Mutating a minibinder against a UmuC domain-containing protein

The target is a UmuC domain-containing protein from Bacteroidota.

Target sequence: MIALADCNNFYASCERVFRPELCNKPVLVLSNNDGCVIARSNEAKALGIKMGVPAFKIKDIIHNNNVNVFSSNFTLYGDMSNRVMSIYADECNAIEIYSIDEAFINMSGIANLEEKAVSIRNKVKTWTGIPVSIGVSKTKNISKNCKSYS

Starting binder sequence: RKKEFLKALAKIFVELFVEFYLNGKEAKEAMEEFEKLAKKNGDKFDAEEFVKYLRKLAPDKKKDEDFENDLKELKKLLDILIQRAKKQ

Backbone model:
Amino acid sequence: MIALADCNNFYASCERVFRPELCNKPVLVLSNNDGCVIARSNEAKALGIKMGVPAFKIKDIIHNNNVNVFSSNFTLYGDMSNRVMSIYADECNAIEIYSIDEAFINMSGIANLEEKAVSIRNKVKTWTGIPVSIGVSKTKNISKNCKSYS
Amino acid sequence: RKKEFLKALAKIFVELFVEFYLNGKEAKEAMEEFEKLAKKNGDKFDAEEFVKYLRKLAPDKKKDEDFENDLKELKKLLDILIQRAKKQ
């Protein structure tokens, strides 16, 4: 049994970890290379802000809605990814890191997969402040039938 | 496998850096060079040599203070992971 774990709006969630005033606020993270959006909180998504758009093209939306905008913080996101991935590795038999915020987790030999997935999700949130979603499937191809916990 | 986990984590840090600072072509070249050097050298991977490569790959970033600071941080992280891999 394989789980796919992914962090919800990872870069934006990282920026909120030490800024409780950003809870439920629109947050954007921009690429240091070209100033384009590389992460959006759900509130920013709800404003119609699209991934990849240059921030200068949407400055009216940003201003009118008090959108919180951050440059990319390599040290913060790397540290948080390491913490999240290490929790997965300690909790389960094996982990395959897929990206900065996604991993496949081998949950073989675990008696109650639903309870374990919820436990891992809660532990990650408590220990790092990062919200994650965990989908459990028989294969890495999750396009078929996946039960998800978030 | 602790060594495979550390190698994957090193790749993730490099991918994060190139995503933040390099265009698509530069990023592809950087990742190919990382994989080549990591395969060739294993735990003898030279993080300083790779960082020098990244600096030369993106000459338009010479005056970018954040690029240089994060490049130094990337080197530190890679050095830590290399040292942990040597301990087994």
């Amino acid at each position: 049994m394989i789980a796919l774990a992914d962090c919800n709006n990872f870069y934006a969630s990282c920026e909120r970890v030490f800024r409780p005033e950003l809870c439920n606020k629109p947050v954007l993270v921009l690429s240091n290379n070209d100033g384009c959006v590389i992460a959006r909180s759900n509130e920013a998504k709800a404003l119609g802000i699209k991934m990849g758009v240059p921030a200068f093209k949407i400055k009216d939306i940003i201003h009118n809605n008090n959108v919180n905008v951050f440059s990319s913080n390599f040290t913060l996101y790397g540290d948080m990814s390491n913490r999240v991935m290490s929790i997965y590795a300690d909790e389960c038999n094996a982990i395959e890191i897929y990206s900065i915020d996604e991993a496949f987790i081998n949950m073989s030999g675990i008696a109650n997969l639903e309870e374990k997935a919820v436990s891992i999700r809660n532990k990650v949130k408590t220990w790092t402040g990062i919200p994650v979603s965990i989908g459990v499937s028989k294969t890495k191809n999750i396009s078929k039938n996946c039960k998800s916990y978030s | 496998r602790k060594k495979e986990f550390l190698k994957a984590l090193a790749k993730i840090f490099v991918e994060l850096f190139v995503e933040f600072y390099l265009n698509g072509k530069e990023a592809k070249e950087a990742m190919e060079e990382f994989e080549k050097l990591a395969k060739k050298n294993g735990d003898k991977f030279d993080a300083e040599e790779f960082v020098k490569y990244l600096r030369k790959l993106a000459p338009d970033k010479k005056k970018d203070e954040d690029f240089e600071n994060d490049l130094k941080e990337l080197k530190k992280l890679l050095d830590i992971l290399i040292q942990r891999a040597k301990k087994q």

All structures and binding changes described here are computed predictions, not experimental observations.

Does the binder mutant I12N/L74F show enhanced affinity over the starting design?

Result: No, predicted affinity is diminished. The binder's I12, on helix 1, lies against target I97, S99 and I100, while its L74, on helix 4, meets target F74. The mutant cannot be placed reliably on the target. Polar asparagine may suit the target's isoleucines poorly, but either mutation could be responsible.

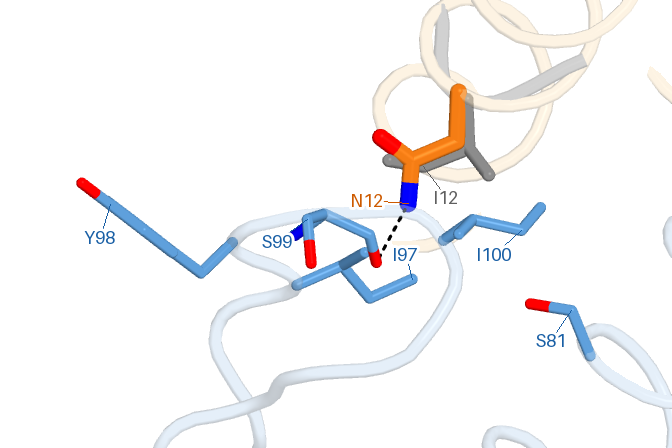
I12N near target S81 and I97 to I100, with the old side chain gray, the new one orange and target residues blue. The close-ups each come from a single predicted structure, whose polar contacts are dashed; the discussion ignores those that don't recur across predictions.

What does F5Y do to binding?

Result: It impairs predicted binding. F5, on binder helix 1, nestles among target M85, A89, I95 and I97. Tyrosine adds only a hydroxyl, which may be costly to bury among such nonpolar neighbours, though there is no dependable structure to confirm this.

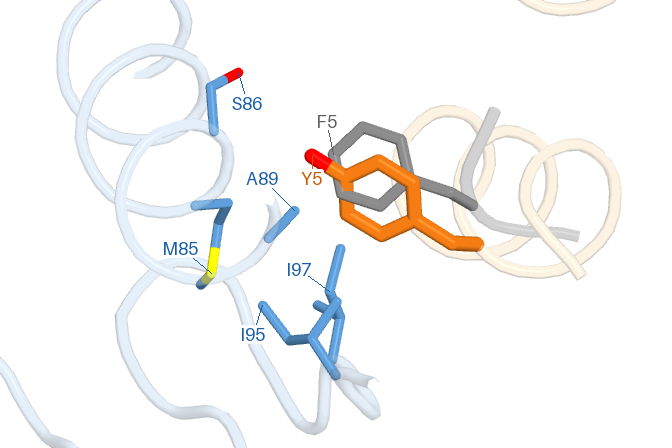
F5Y with target M85, S86, A89, I95 and I97.

Does L22R sacrifice binding strength?

Result: Yes, predicted strength is sacrificed. L22 sits in a binder loop and only grazes target N33. So light a contact does not explain the loss, and where the arginine would sit is uncertain.

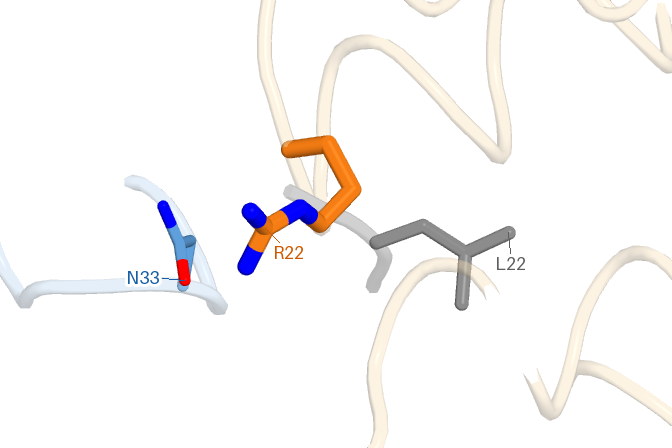
L22R beside target N33.

Does I12F/L74Y favour binding or disfavour it?

Result: It strongly disfavours predicted binding, so the starting design stays. Larger aromatic rings replace the binder side chains that meet target I97, S99, I100 and F74. Crowding is a plausible cause, but no reliable complex emerges, and the two mutations cannot be separated.

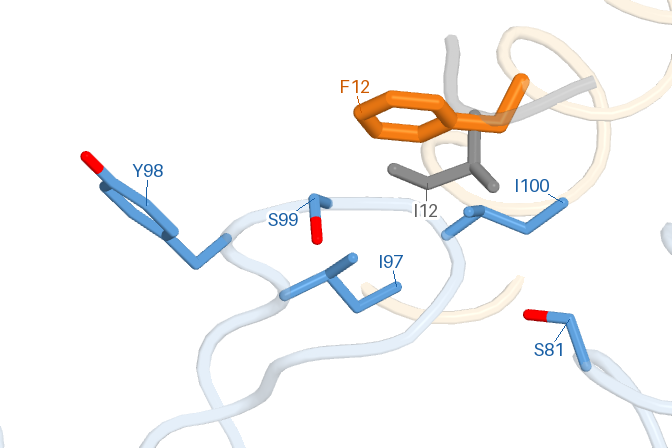
I12F with target S81, I97, Y98, S99 and I100.

What is the net effect on binding of I12A/L77E?

Result: A net gain in predicted binding, making this the best design so far. Binder A12 still touches target I100 but gives up I97 and S99. On helix 4, binder L77 rested against target F74, whereas E77 has no lasting target contact. Lost contacts alone do not explain a gain. Alanine may let helix 1 settle more comfortably, or glutamate may suit an exposed site, but neither is tested alone.

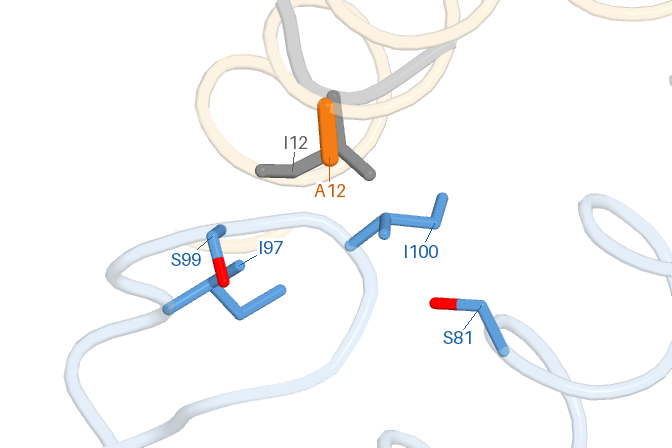
I12A with target S81, I97, S99 and I100.

If we swap in Y21T, does the binder hold onto the target any differently?

Result: Yes, it is predicted to lose much of its hold. Y21, at the end of binder helix 1, leans on target N32 and hydrogen-bonds to it. Threonine is short and branches close to the backbone, so it may miss N32 or disturb the helix end. Its own contacts remain uncertain.

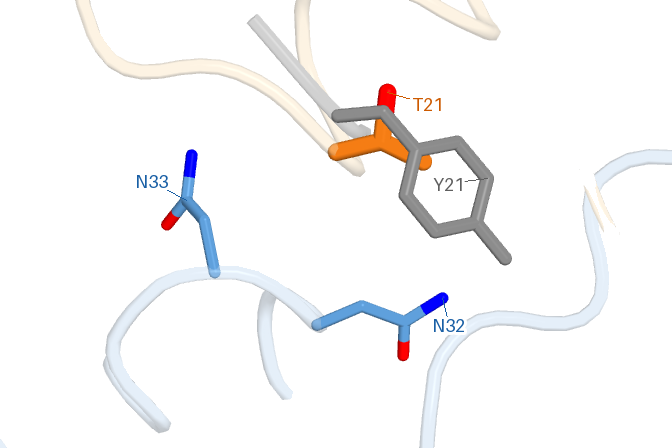
Y21T beside target N32 and N33.

Does L16R/F20V show enhanced affinity over the best design so far?

Result: No, predicted affinity is greatly diminished. Both helix 1 residues press against the target's aromatic Y11, F74 and Y77. Binder L16 also reaches target I100, and binder F20 reaches target I38 and S72. The mutant has no convincing bound arrangement. Burying a charge at 16, shrinking the side chain at 20, or both could spoil this largely hydrophobic patch.

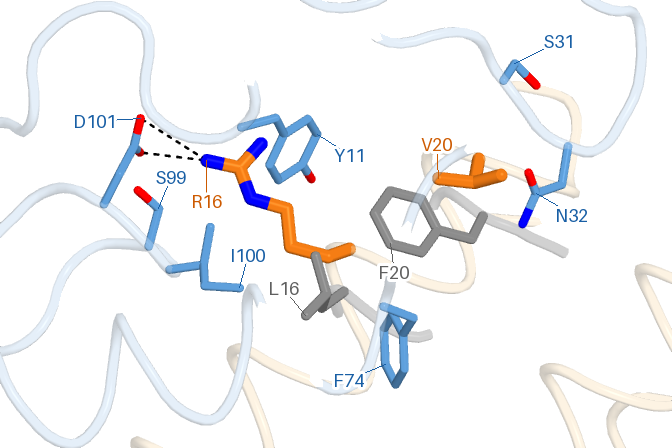
L16R/F20V with target Y11, S31, N32, F74 and S99 to D101.

What does A8G do to binding?

Result: It greatly enhances predicted binding and is carried forward. A8, on binder helix 1, sits against target I97, which G8 only brushes. Glycine usually destabilizes a helix, and the reduced contact does not itself explain the gain. One possibility is that removing the methyl group makes room for target I97 and lets the helix seat better.

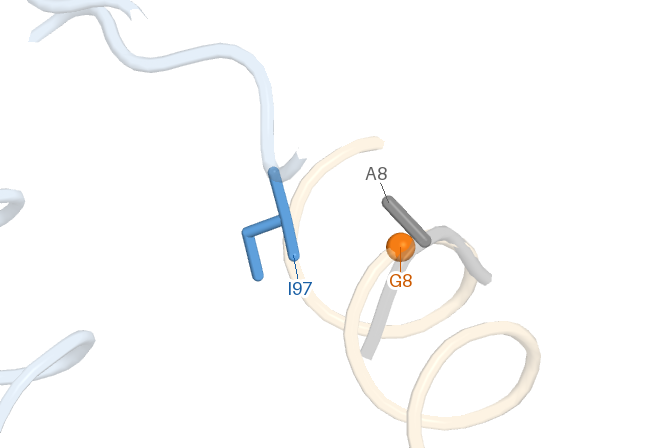
A8G beside target I97.

Does L16G sacrifice binding strength?

Result: Yes, a great deal of predicted strength is lost. Binder L16 fills the space between target Y11, F74, Y77 and I100. Glycine probably leaves a cavity there and may loosen helix 1, although the mutant's placement is too uncertain to show this.

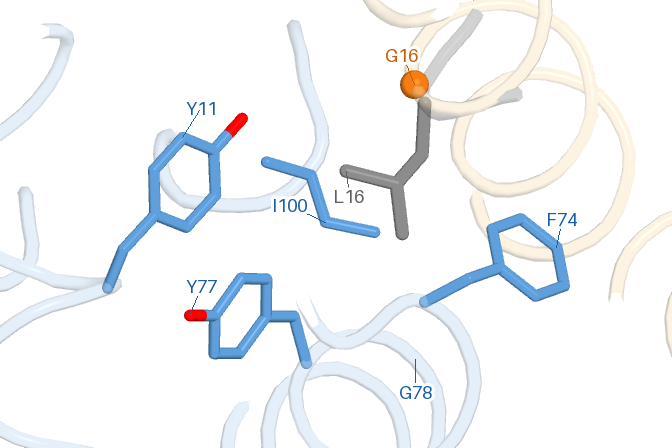
L16G laid onto the earlier design's pose, with target Y11, F74, Y77, G78 and I100.

Does F20I favour binding or disfavour it?

Result: It favours predicted binding and joins the best design so far. Binder I20 keeps the contacts with target S72 and F74, gives up Y11, I38 and Y77, and now touches N32. Its backbone hydrogen-bonds to the backbones of target N32 and N33, where F20 in the preceding design bonded only to N33. Binder E73 also loses touch with target T75. A smaller hydrophobic side chain may trade some packing for a better backbone fit to this target loop.

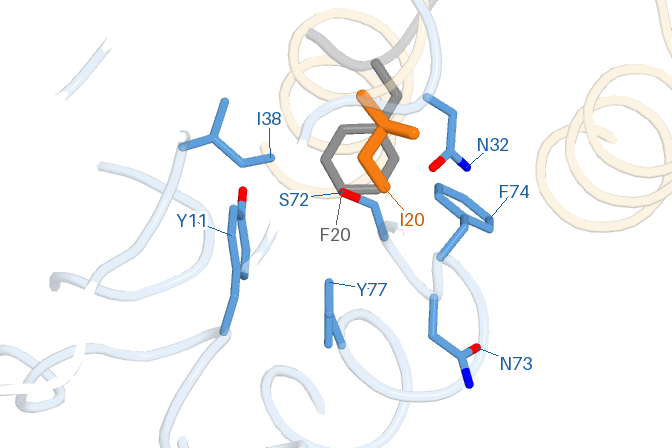
F20I with target Y11, N32, I38, S72, F74 and Y77.

What is the net effect of adding E19H to the best design so far?

Result: A net gain in predicted binding, and the mutation is kept. On binder helix 1, H19 preserves glutamate's hydrogen bond and packing with target Y11 and adds contact with target I38. A ring that can also hydrogen-bond seems well suited to this partly nonpolar spot. Elsewhere, binder I20 gains a backbone hydrogen bond to target S31, and binder K61 touches and hydrogen-bonds to target N33 as binder K62 loses contact with it.

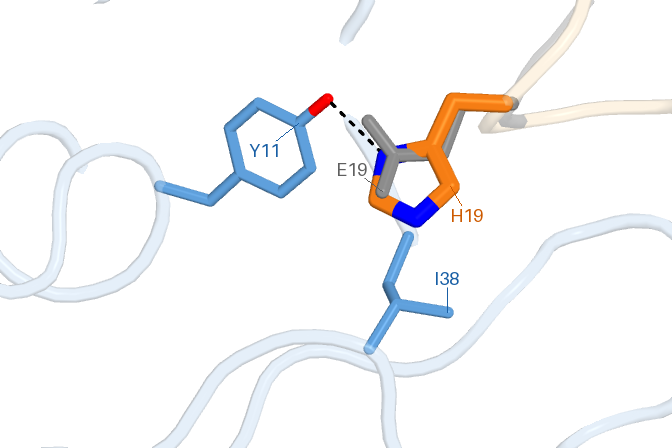
E19H with target Y11 and I38.

If we swap in F13Q/Y21N, does the binder hold on any differently?

Result: Not really; the predicted hold is about the same, and the pair is not adopted. On helix 1, binder Q13 lies against target G78 as F13 did, adding hydrogen bonds to the G78 backbone and to target N82. Binder N21 keeps the hydrogen bond to target N32 without tyrosine's packing. Nearby packing rearranges, and binder N23 loses its hydrogen bond to target D34, so gains and losses may cancel.

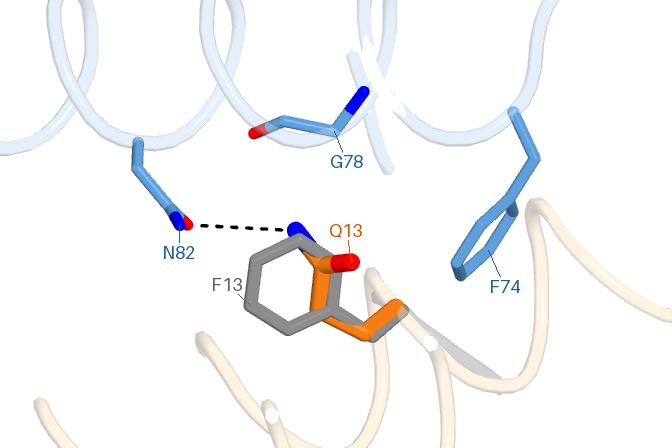
F13Q with target F74, G78 and N82.

Does Y21F/L22R show enhanced affinity over the best design so far?

Result: No, predicted affinity falls sharply. Phenylalanine lacks the hydroxyl of binder Y21, so the hydrogen bond to target N32 is presumably lost, though no trustworthy complex is available. L22R, beside target N33, was already unfavourable in the starting design, so Y21F cannot take all the blame.

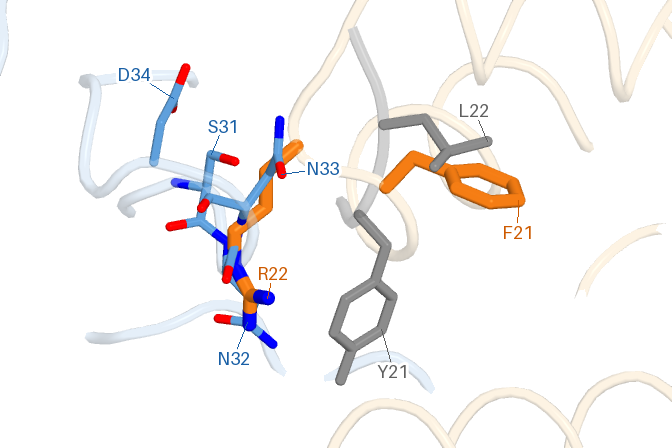
Y21F/L22R laid onto the earlier design's pose, with target S31 to D34.

What does F13Q alone do to binding?

Result: It leaves predicted binding essentially unchanged, and F13 stays. Binder Q13 again hydrogen-bonds to target N82 and the backbone of target G78, while binder L9 picks up target M85. The new bonds may only repay the cost of stripping water from the polar groups.

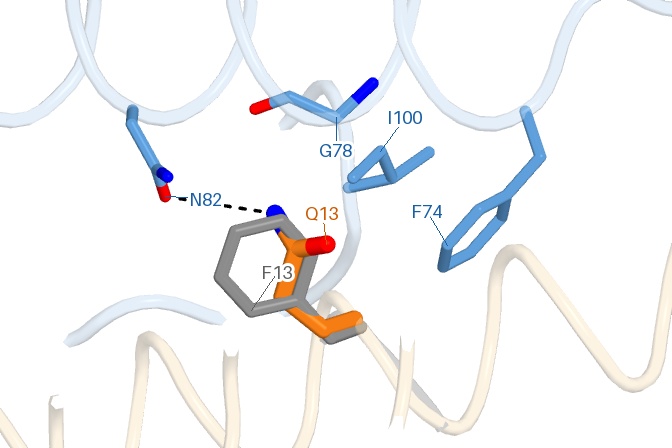
F13Q with target F74, G78, N82 and I100.

Does Y21N/I82F sacrifice binding strength?

Result: No, predicted strength improves, and both mutations are carried forward. Binder N21 retains the hydrogen bond to target N32 but not the packing, while binder position 82, on helix 4, has no persistent target contact before or after. Binder R1 gains packing with target S86 and a hydrogen bond to its backbone, and binder F13 reaches target I100. Some contacts with target N32, N33 and D34 are lost. Since Y21N made little difference alongside F13Q, I82F may help indirectly, but it is never tested alone.

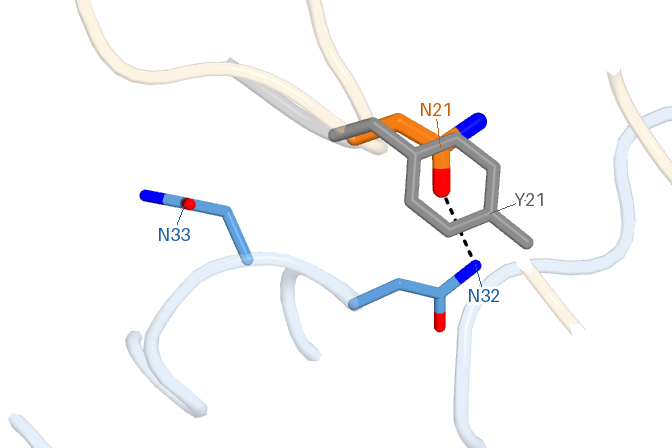
Y21N beside target N32 and N33.

Does F5W favour binding or disfavour it?

Result: It disfavours predicted binding. Binder W5 still meets target M85, A89, I95 and I97 but loses S86, and binder R1 loses its packing and hydrogen bond there too. The bulkier ring may nudge the start of the binder away from the target helix.

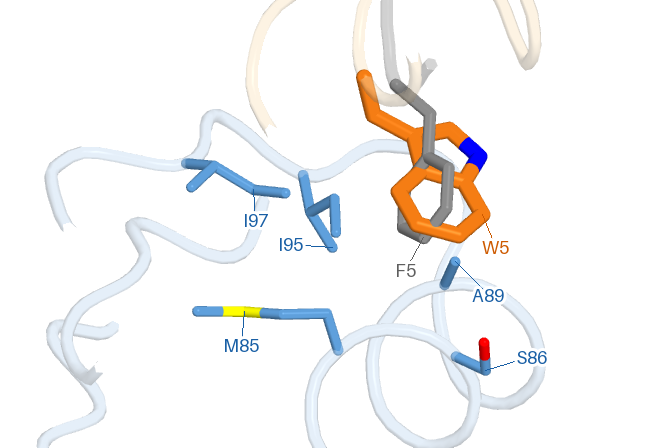
F5W with target M85, S86, A89, I95 and I97.

What is the net effect of introducing N21Q?

Result: A large net loss in predicted binding. Binder N21 hydrogen-bonds to target N32, whereas Q21 finds no stable partner. The binder shifts, losing R1's hydrogen bond to target S86, F13's contact with target I100 and I20's with target Y11. Glutamine offers the same amide one carbon further out, and the larger tyrosine is tolerated, so geometry seems to matter more than size.

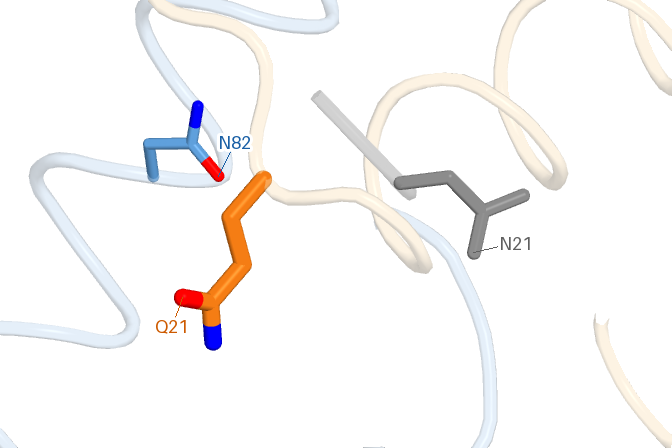
N21Q with the old binder laid onto the new pose and target N82 drawn.

The best design overall carries A8G/I12A/E19H/F20I/Y21N/L77E/I82F. It is predicted to bind far better than the start, with a confidently modelled interface.

Final binder sequence: RKKEFLKGLAKAFVELFVHINLNGKEAKEAMEEFEKLAKKNGDKFDAEEFVKYLRKLAPDKKKDEDFENDLKELKKELDILFQRAKKQ

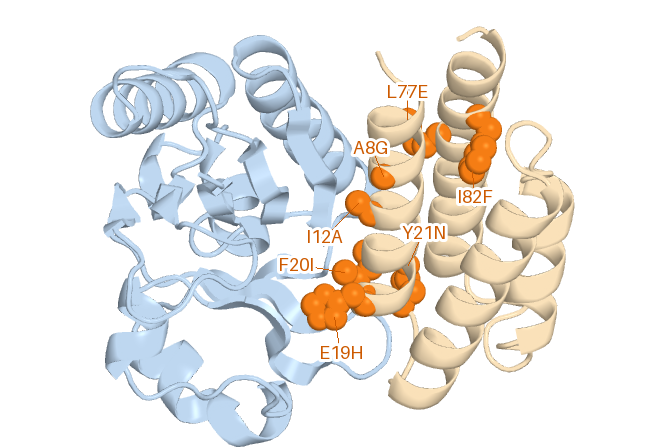
The final complex, with the target pale blue, the binder pale orange and side chains that differ from the start as orange spheres.

The predictions favour a binder whose helix 1 carries most of the interface. They prefer phenylalanine at 5 against target M85, A89, I95 and I97, and leucine at 16 among target Y11, F74, Y77 and I100. Between these anchors, small residues suit the surface around target I97 and I100: glycine at 8 and, less certainly, alanine at 12. Position 13 accepts phenylalanine or glutamine. Binder F17 and helix 4 residues D70, E73 and L74 gather around target F74.

At the end of helix 1, the predictions favour histidine at 19 for target Y11 and I38, isoleucine at 20 with its backbone bonded to target N32 and N33, and asparagine or tyrosine at 21 to hydrogen-bond to target N32. They argue against tyrosine or tryptophan at 5, glycine at 16, threonine or glutamine at 21, and arginine at 22. I12N/L74F, I12F/L74Y, L16R/F20V and Y21F/L22R are also best avoided, although that evidence applies to the pairs.